Shaping a Minibinder for a Polyketide Cyclase

The starting design is a helical minibinder of 70 residues that lays its first two helices against a polyketide cyclase from Lentzea. All structures and effects on binding here are a prediction model's presumably sensible guesses, and none has been measured.

Target: MDVTTLALTVELEVAAPADEVFDAVSDPTRVPAWSPECVHVEWTDGAAAAVPGARFSARNRAGEWEWEVMCEVVEVRKPRTFSWVVLGLHDPSLPSSTWRYELTDRPGGGTLITQTFRHGAGGSHLVTAMRTEPEHADALYEFRRGVLLHNITTTMRATATELGWLRE

Starting binder: MEFKVTKKELLRFFNELYDEIDTSEIFHLLLSISGNEFTEEEIEKIKEKIRKQSPEILKRFEEFLKRVRR

The predicted pose of the binder on its target:
Amino acid sequence: MDVTTLALTVELEVAAPADEVFDAVSDPTRVPAWSPECVHVEWTDGAAAAVPGARFSARNRAGEWEWEVMCEVVEVRKPRTFSWVVLGLHDPSLPSSTWRYELTDRPGGGTLITQTFRHGAGGSHLVTAMRTEPEHADALYEFRRGVLLHNITTTMRATATELGWLRE
Amino acid sequence: MEFKVTKKELLRFFNELYDEIDTSEIFHLLLSISGNEFTEEEIEKIKEKIRKQSPEILKRFEEFLKRVRR
Repeated sequence: MDVTTLALTVELEVAAPADEVFDAVSDPTRVPAWSPECVHVEWTDGAAAAVPGARFSARNRAGEWEWEVMCEVVEVRKPRTFSWVVLGLHDPSLPSSTWRYELTDRPGGGTLITQTFRHGAGGSHLVTAMRTEPEHADALYEFRRGVLLHNITTTMRATATELGWLRE
Repeated sequence: MEFKVTKKELLRFFNELYDEIDTSEIFHLLLSISGNEFTEEEIEKIKEKIRKQSPEILKRFEEFLKRVRR
């Protein structure tokens, strides 16, 4: 398996206008309130807001395993697009993944949230595991794909639930 | 200490459950275990992660273990 083929798209339609949705999803420091894995996010290097080039760290936990990644905002176009990269393990100049929110207006004042993930050419713990255990590489790829799909879906629904964006 | 279930079998079993339970802890536990052999202690850790979320899936896992241990 080539990790650069690992891509996910998850959509959720919500009953809130795009400006409101954008303000929530473009603030990565709110992610720990909603994510199954992410426990802390903070802006770094003097950054205080989501602008291109701003960096933030994300600390993740799954049971007794904890890890940290550095992220960099690459696009902010309110109320349409918010995108960031995760910097590569061992080579920050080569991103390990690209994450993107796209917001599309829907009839009746709602919004379609589209979140995409794509693994890049940079190193990640998945790449290390696949290289260390090549006989398990395809299974590790697919397992991580499932974990990511669950985490993205859960985070999007938790956000919408907490902020009251879902219809009864 | 010796367990007949392989890492490949475990990865395959849990890969199909991502939409039924949160498999993130199990994924990272499987990454942390070296080699292809699992101790009884390691399997019990996996069972505990499942038990916290679904007794039904724990039962399925226990039946799976019986099949592969033979």

The interface centers on the target's Phe143, which is surrounded by the binder's Leu11, Phe14, Asn15, Thr23, Ile26, Phe27 and Leu30. Along helix 1, binder Lys7 forms a salt bridge with target Glu133, while binder Tyr18 reaches target Gly146 and Leu149. Helix 2 meets the target's Trp65 and Trp67. Each mutant is built from and compared with the best design so far, called the reference.

The L11W/N15V/I21F mutant is expected to be a far weaker binder. In the reference, Leu11 sits among target His136, Ala139, Leu140 and Phe143, Asn15 hydrogen-bonds to the backbone of that phenylalanine, and Ile21 only grazes target His150. The mutant cannot be placed reliably, so crowding by tryptophan is just one possible cause.

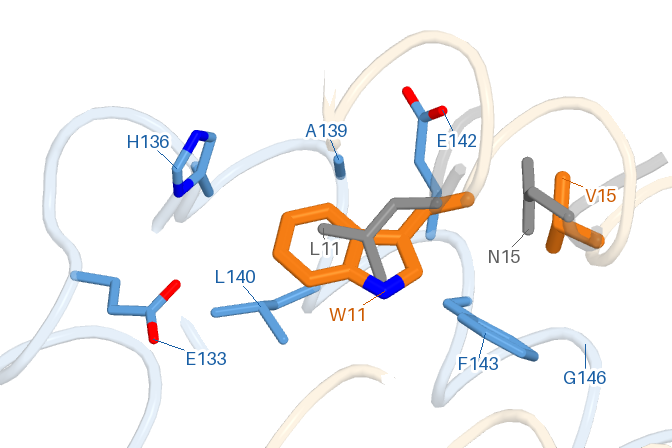
L11W and N15V near target His136, Leu140 and Phe143, with old side chains gray, new ones orange and target residues blue. Each close-up shows one of several predicted models, with close polar atoms joined by dashes; a bond that most other predictions lack is treated as absent in the text.

H28Y/K49M outperforms in silico and becomes the reference. Binder Tyr28 keeps the histidine's contacts with target Ala62, Trp65 and Trp67 and adds a hydrogen bond to target Arg144, although binder Glu25 loses its bond to target Gly63. Binder position 49 makes no lasting contact with either side chain, so the tyrosine is the likelier contributor.

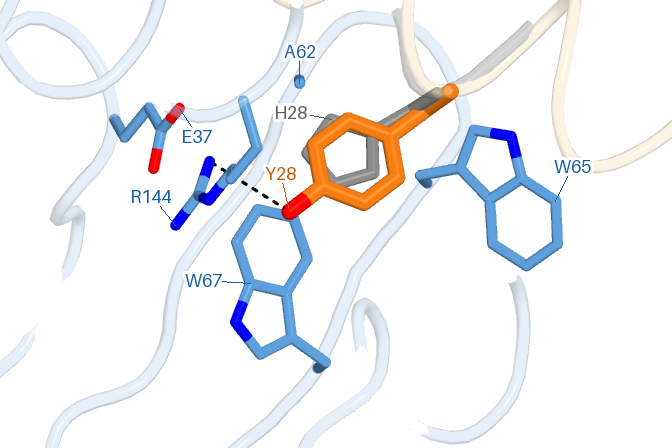
H28Y with target Ala62, Trp65, Trp67 and Arg144.

For K7S/N15I/I33K, the predicted effect is strongly negative. The swaps remove the side chains that form the salt bridge to target Glu133 and the hydrogen bond to target Phe143, and they put a charge where binder Ile33 brushes the target. With no trustworthy pose, these effects cannot be separated.

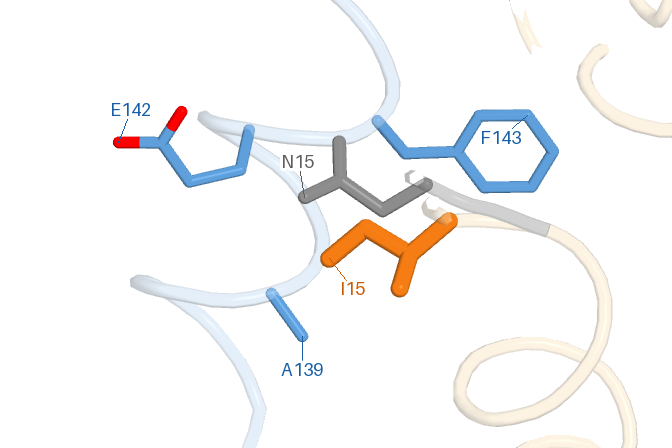
N15I beside target Ala139, Glu142 and Phe143.

L11W/L30I is expected to reduce affinity sharply, and again no clear binding mode emerges. Binder Leu30 only skims target Phe143 in the reference, whereas binder Leu11 is closely surrounded. This suggests that the bulky tryptophan does not fit.

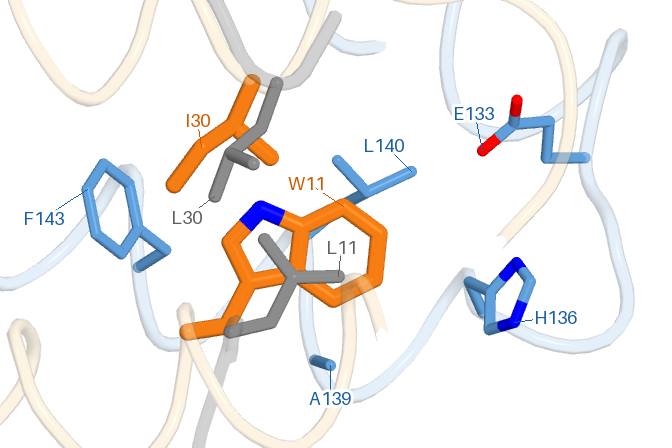
L11W and L30I around target His136, Leu140 and Phe143.

Y18H/L30K underperforms in silico. Binder His18 trades the tyrosine's contact with target Leu149 for target Phe143 and Val147, and binder Lys30 just reaches target Glu133. Helix 1 also loses contacts: Leu11 leaves target His136, and Asn15 gives up its packing and hydrogen bond. Either swap could be unsettling the helix.

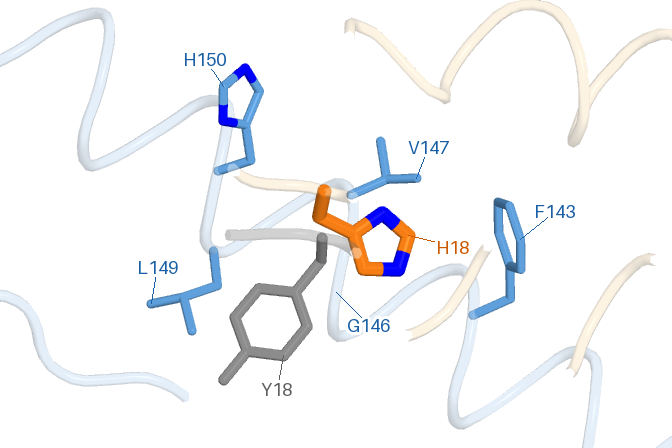
Y18H near target Phe143, Gly146, Val147 and Leu149.

K7S/L11I is expected to be a much weaker binder, and its position on the target is uncertain. Serine cannot reproduce the salt bridge between binder Lys7 and target Glu133. Isoleucine matches binder Leu11 in size but branches closer to the backbone, a shape that may fit less well against target Leu140 and Phe143. Either swap, or both, could account for the loss.

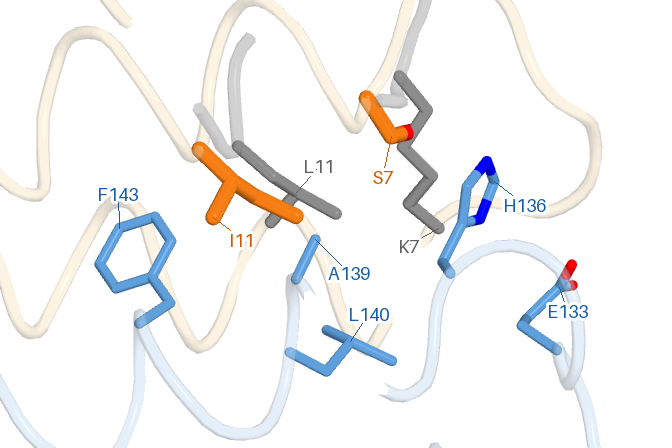
K7S and L11I near target Glu133, His136, Leu140 and Phe143.

The single swap N15A is expected to enhance affinity greatly, and it is carried forward. Binder Ala15 lies against target Glu142 and Phe143, without the asparagine's hydrogen bond. Binder Lys8 and Ser24 gain packing on target His136 and Glu37, respectively, while binder Tyr28 loses its bond to target Arg144. Alanine is small and favors helices, so a closer, steadier fit probably outweighs the lost bonds.

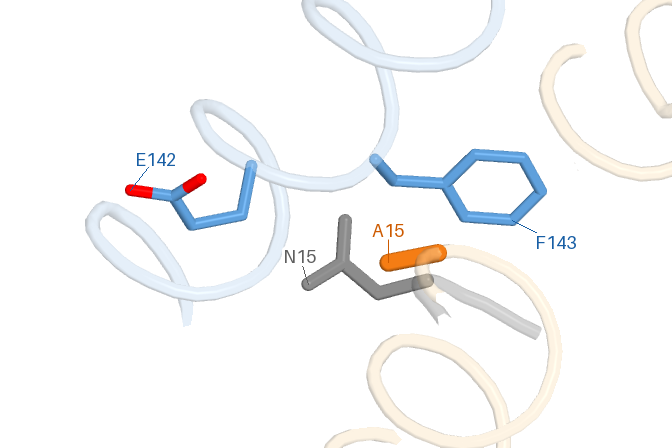
N15A facing target Glu142 and Phe143.

With Y18S/D22N the predicted effect is positive, and both swaps join the reference. Binder Ser18 touches target Phe143 and Gly146 and hydrogen-bonds to the backbone of the former. The backbone bond to target His150 passes from binder position 18 to Asn22. Binder Asp19 now reaches target Gly146 and Leu149, and binder Tyr28 bonds to target His125. A small residue at 18 plausibly lets the helices nest, though the two swaps are not separated.

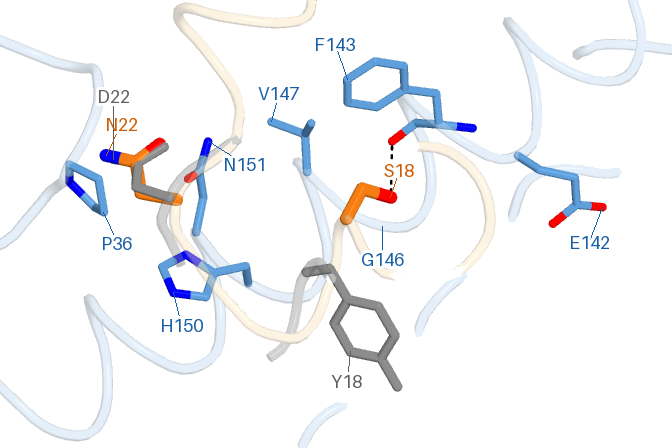
Y18S and D22N with target Phe143, Gly146 and His150.

L11H/F14M/L31Q underperforms badly in silico. Binder Met14 and Gln31 keep their predecessors' partners, target Phe143 and Ala129, while binder His11 exchanges target His136 for Ala139. Farther along helix 1, Ser18 loses its hold on target Phe143. Replacing two leucines with polar residues may be costly on these nonpolar surfaces.

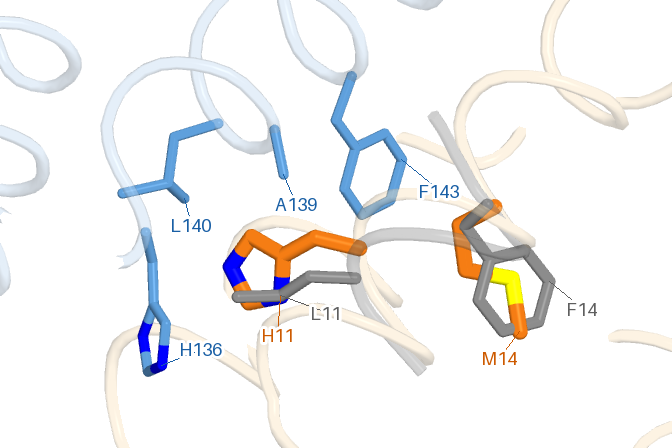
L11H and F14M beside target Ala139, Leu140 and Phe143.

L11H alone is also expected to give a much weaker binder, so this swap is enough for a large loss. The histidine touches all of the leucine's partners plus target Ala139, yet binder Ser18 again parts from target Phe143, and binder Asp19 from target Gly146. A flat, polar ring seems to seat the helix less well than leucine does.

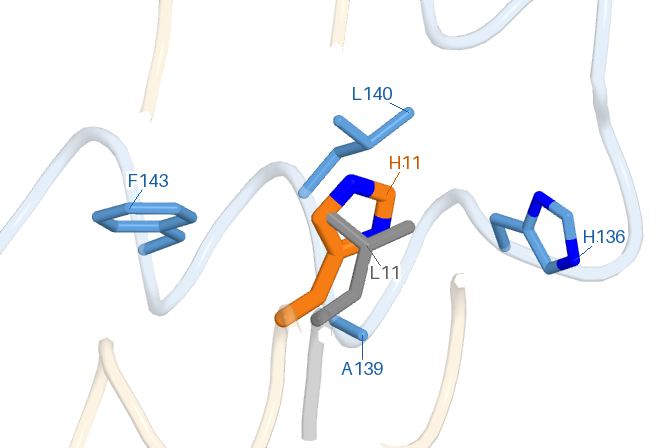
L11H among target His136, Ala139, Leu140 and Phe143.

The predicted effect of L11W/F14Y is heavily negative, with no dependable model of the complex. Both original side chains rest on target Phe143. The added hydroxyl at binder position 14 may matter, but suspicion falls on L11W, which accompanies the same result in different combinations.

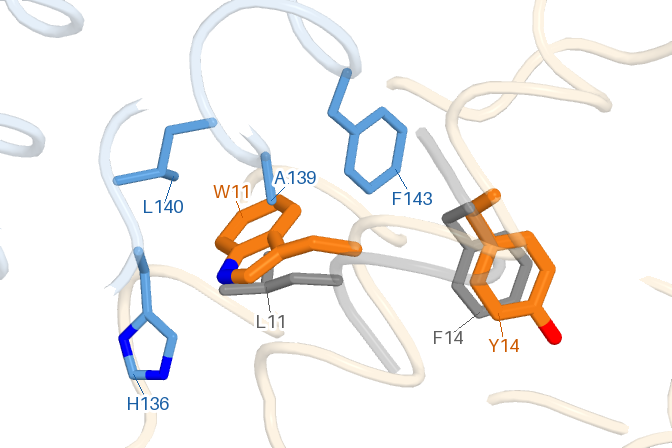
L11W and F14Y near target His136, Leu140 and Phe143.

L11F/L29V is expected to reduce affinity by a wide margin. Binder Phe11 keeps the leucine's partners, but the shorter Val29 nearly loses target Trp65, and binder Ser18 lets go of target Phe143. New contacts with target His150 and Ala62 do not compensate. Hydrophobicity alone may be insufficient at position 11, although the valine could share the blame.

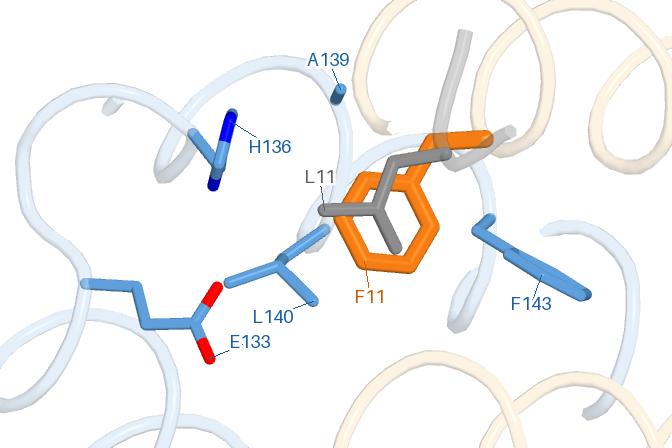
L11F with target His136, Ala139, Leu140 and Phe143.

A15N/S18Y/Y28H, which restores three starting residues, underperforms severely in silico. Binder positions 15 and 18 both lose contact with target Phe143, and binder His28 lacks the bond to target His125. The binder's Lys8 and Asp19 also lose packing, consistent with larger side chains holding helix 1 away.

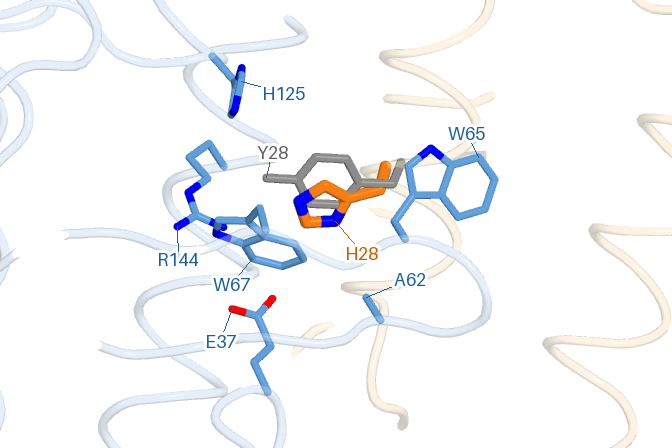
Y28H near target Trp65, Trp67 and His125.

On its own, S18L has a large negative predicted effect. Binder Leu18 still meets target Gly146 and makes a backbone bond to target His150, but the serine's contacts with target Phe143 disappear, as does the packing of binder Asp19. Glycine has no side chain and lets a neighboring helix come close, an approach that leucine probably obstructs.

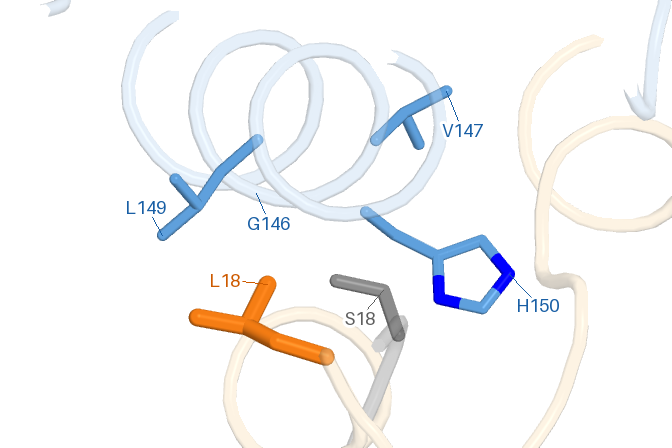
S18L, with the old binder laid onto the new pose, beside target Gly146, Leu149 and His150.

R12E/S18A/L29Y is expected to be a stronger binder and takes over as the reference. Binder Ala18 rests on target Phe143 and Gly146 without the serine's hydrogen bond, suggesting that small size matters more than the hydroxyl. Binder Tyr29 keeps the contact with target Trp65, now with an aromatic ring, while binder Glu12, like the arginine, hardly reaches target Ala139. Binder Phe27 also gains target Leu140. No one swap can claim the improvement.

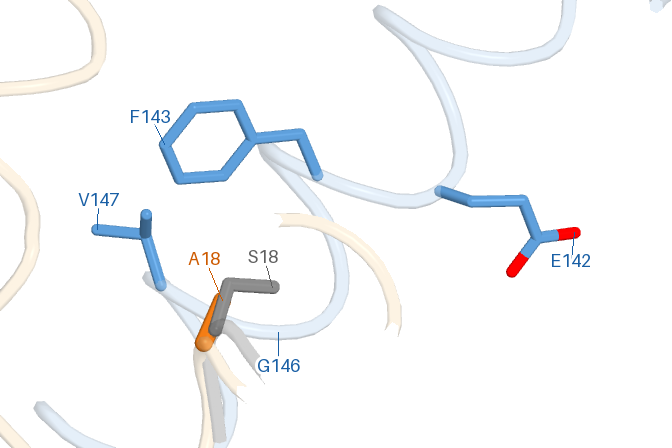
S18A against target Phe143, Gly146 and Val147.

N22D/F27L is expected to reduce affinity. Binder Leu27 retains target Phe143 and Arg144 but misses target Leu140, which the larger ring reaches. Binder Asp22 and Asp19 lack the reference's backbone bonds to target His150, and binder Tyr28 leaves target His125. Losses at either site could explain the result.

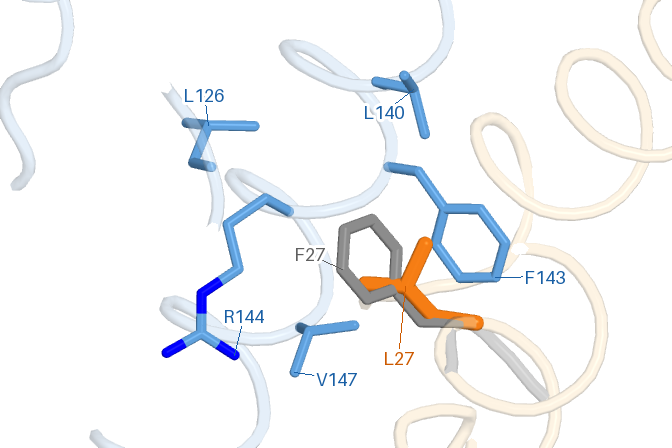
F27L among target Leu140, Phe143 and Arg144.

K8L performs about the same in silico, so the reference stands. Either side chain lies against target His136, presumably through its hydrocarbon portion. Binder Asp19 and Asn22 lose their backbone bonds to target His150 without evident cost, which suggests that these bonds contribute little.

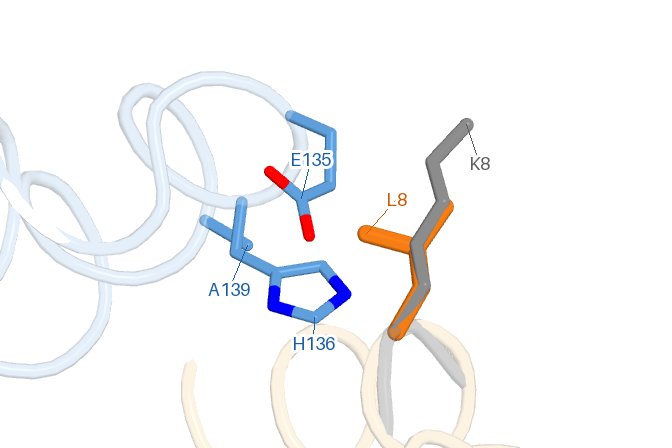
K8L beside target Glu135, His136 and Ala139.

E2K/D19P leaves predicted affinity essentially unchanged and is not adopted. Binder position 2 has no consistent target partner before or after. Binder Pro19 keeps target Leu149 and adds target Gly146 while dropping the bond to target His150, perhaps an even trade.

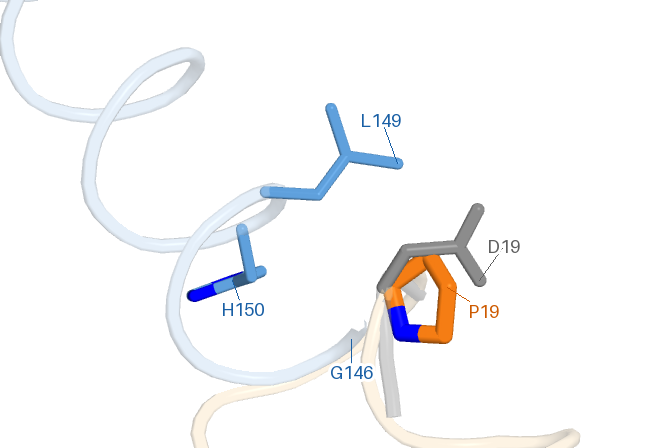
D19P with target Gly146, Leu149 and His150.

The best design overall is the reference produced by R12E/S18A/L29Y. Relative to the start it carries R12E/N15A/Y18A/D22N/H28Y/L29Y/K49M, has a confidently modelled interface, and is expected to be a far stronger binder.

Final binder: MEFKVTKKELLEFFAELADEINTSEIFYYLLSISGNEFTEEEIEKIKEMIRKQSPEILKRFEEFLKRVRR

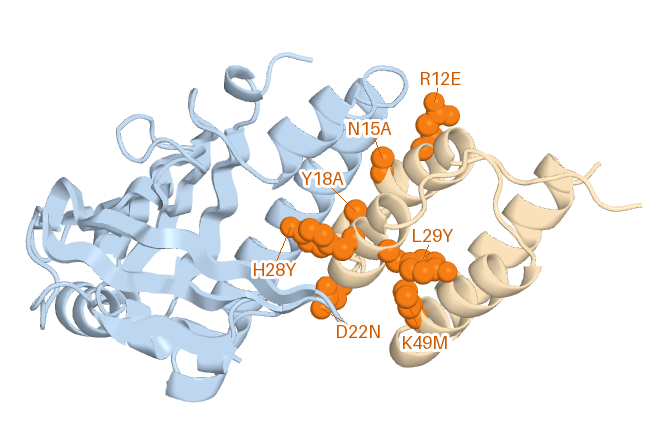
The whole final complex, with the target pale blue, the binder pale orange and side chains that differ from the start as orange spheres.

The predictions favor a binder that encloses target Phe143 in closely fitted nonpolar side chains. On helix 1, they favor leucine at position 11: every mutant with tryptophan, phenylalanine, isoleucine or histidine there fares much worse, although only histidine is tested alone. They also favor small residues facing the target helix, with alanine at binder position 15 and alanine or serine at 18, even at the price of a hydrogen bond. Binder Phe14 and the Lys7 salt bridge remain in the best design, but their separate contributions are untested.

On helix 2, the predictions lean toward aromatic residues, with Phe27 against target Leu140, Phe143 and Arg144, and tyrosines at 28 and 29 by the target's tryptophans, though this evidence comes from combined swaps. Binder positions 2, 8 and 19 appear tolerant of the changes tried. What the predictions most clearly disfavor is replacing the binder's Leu11 or adding bulk at its positions 15 and 18.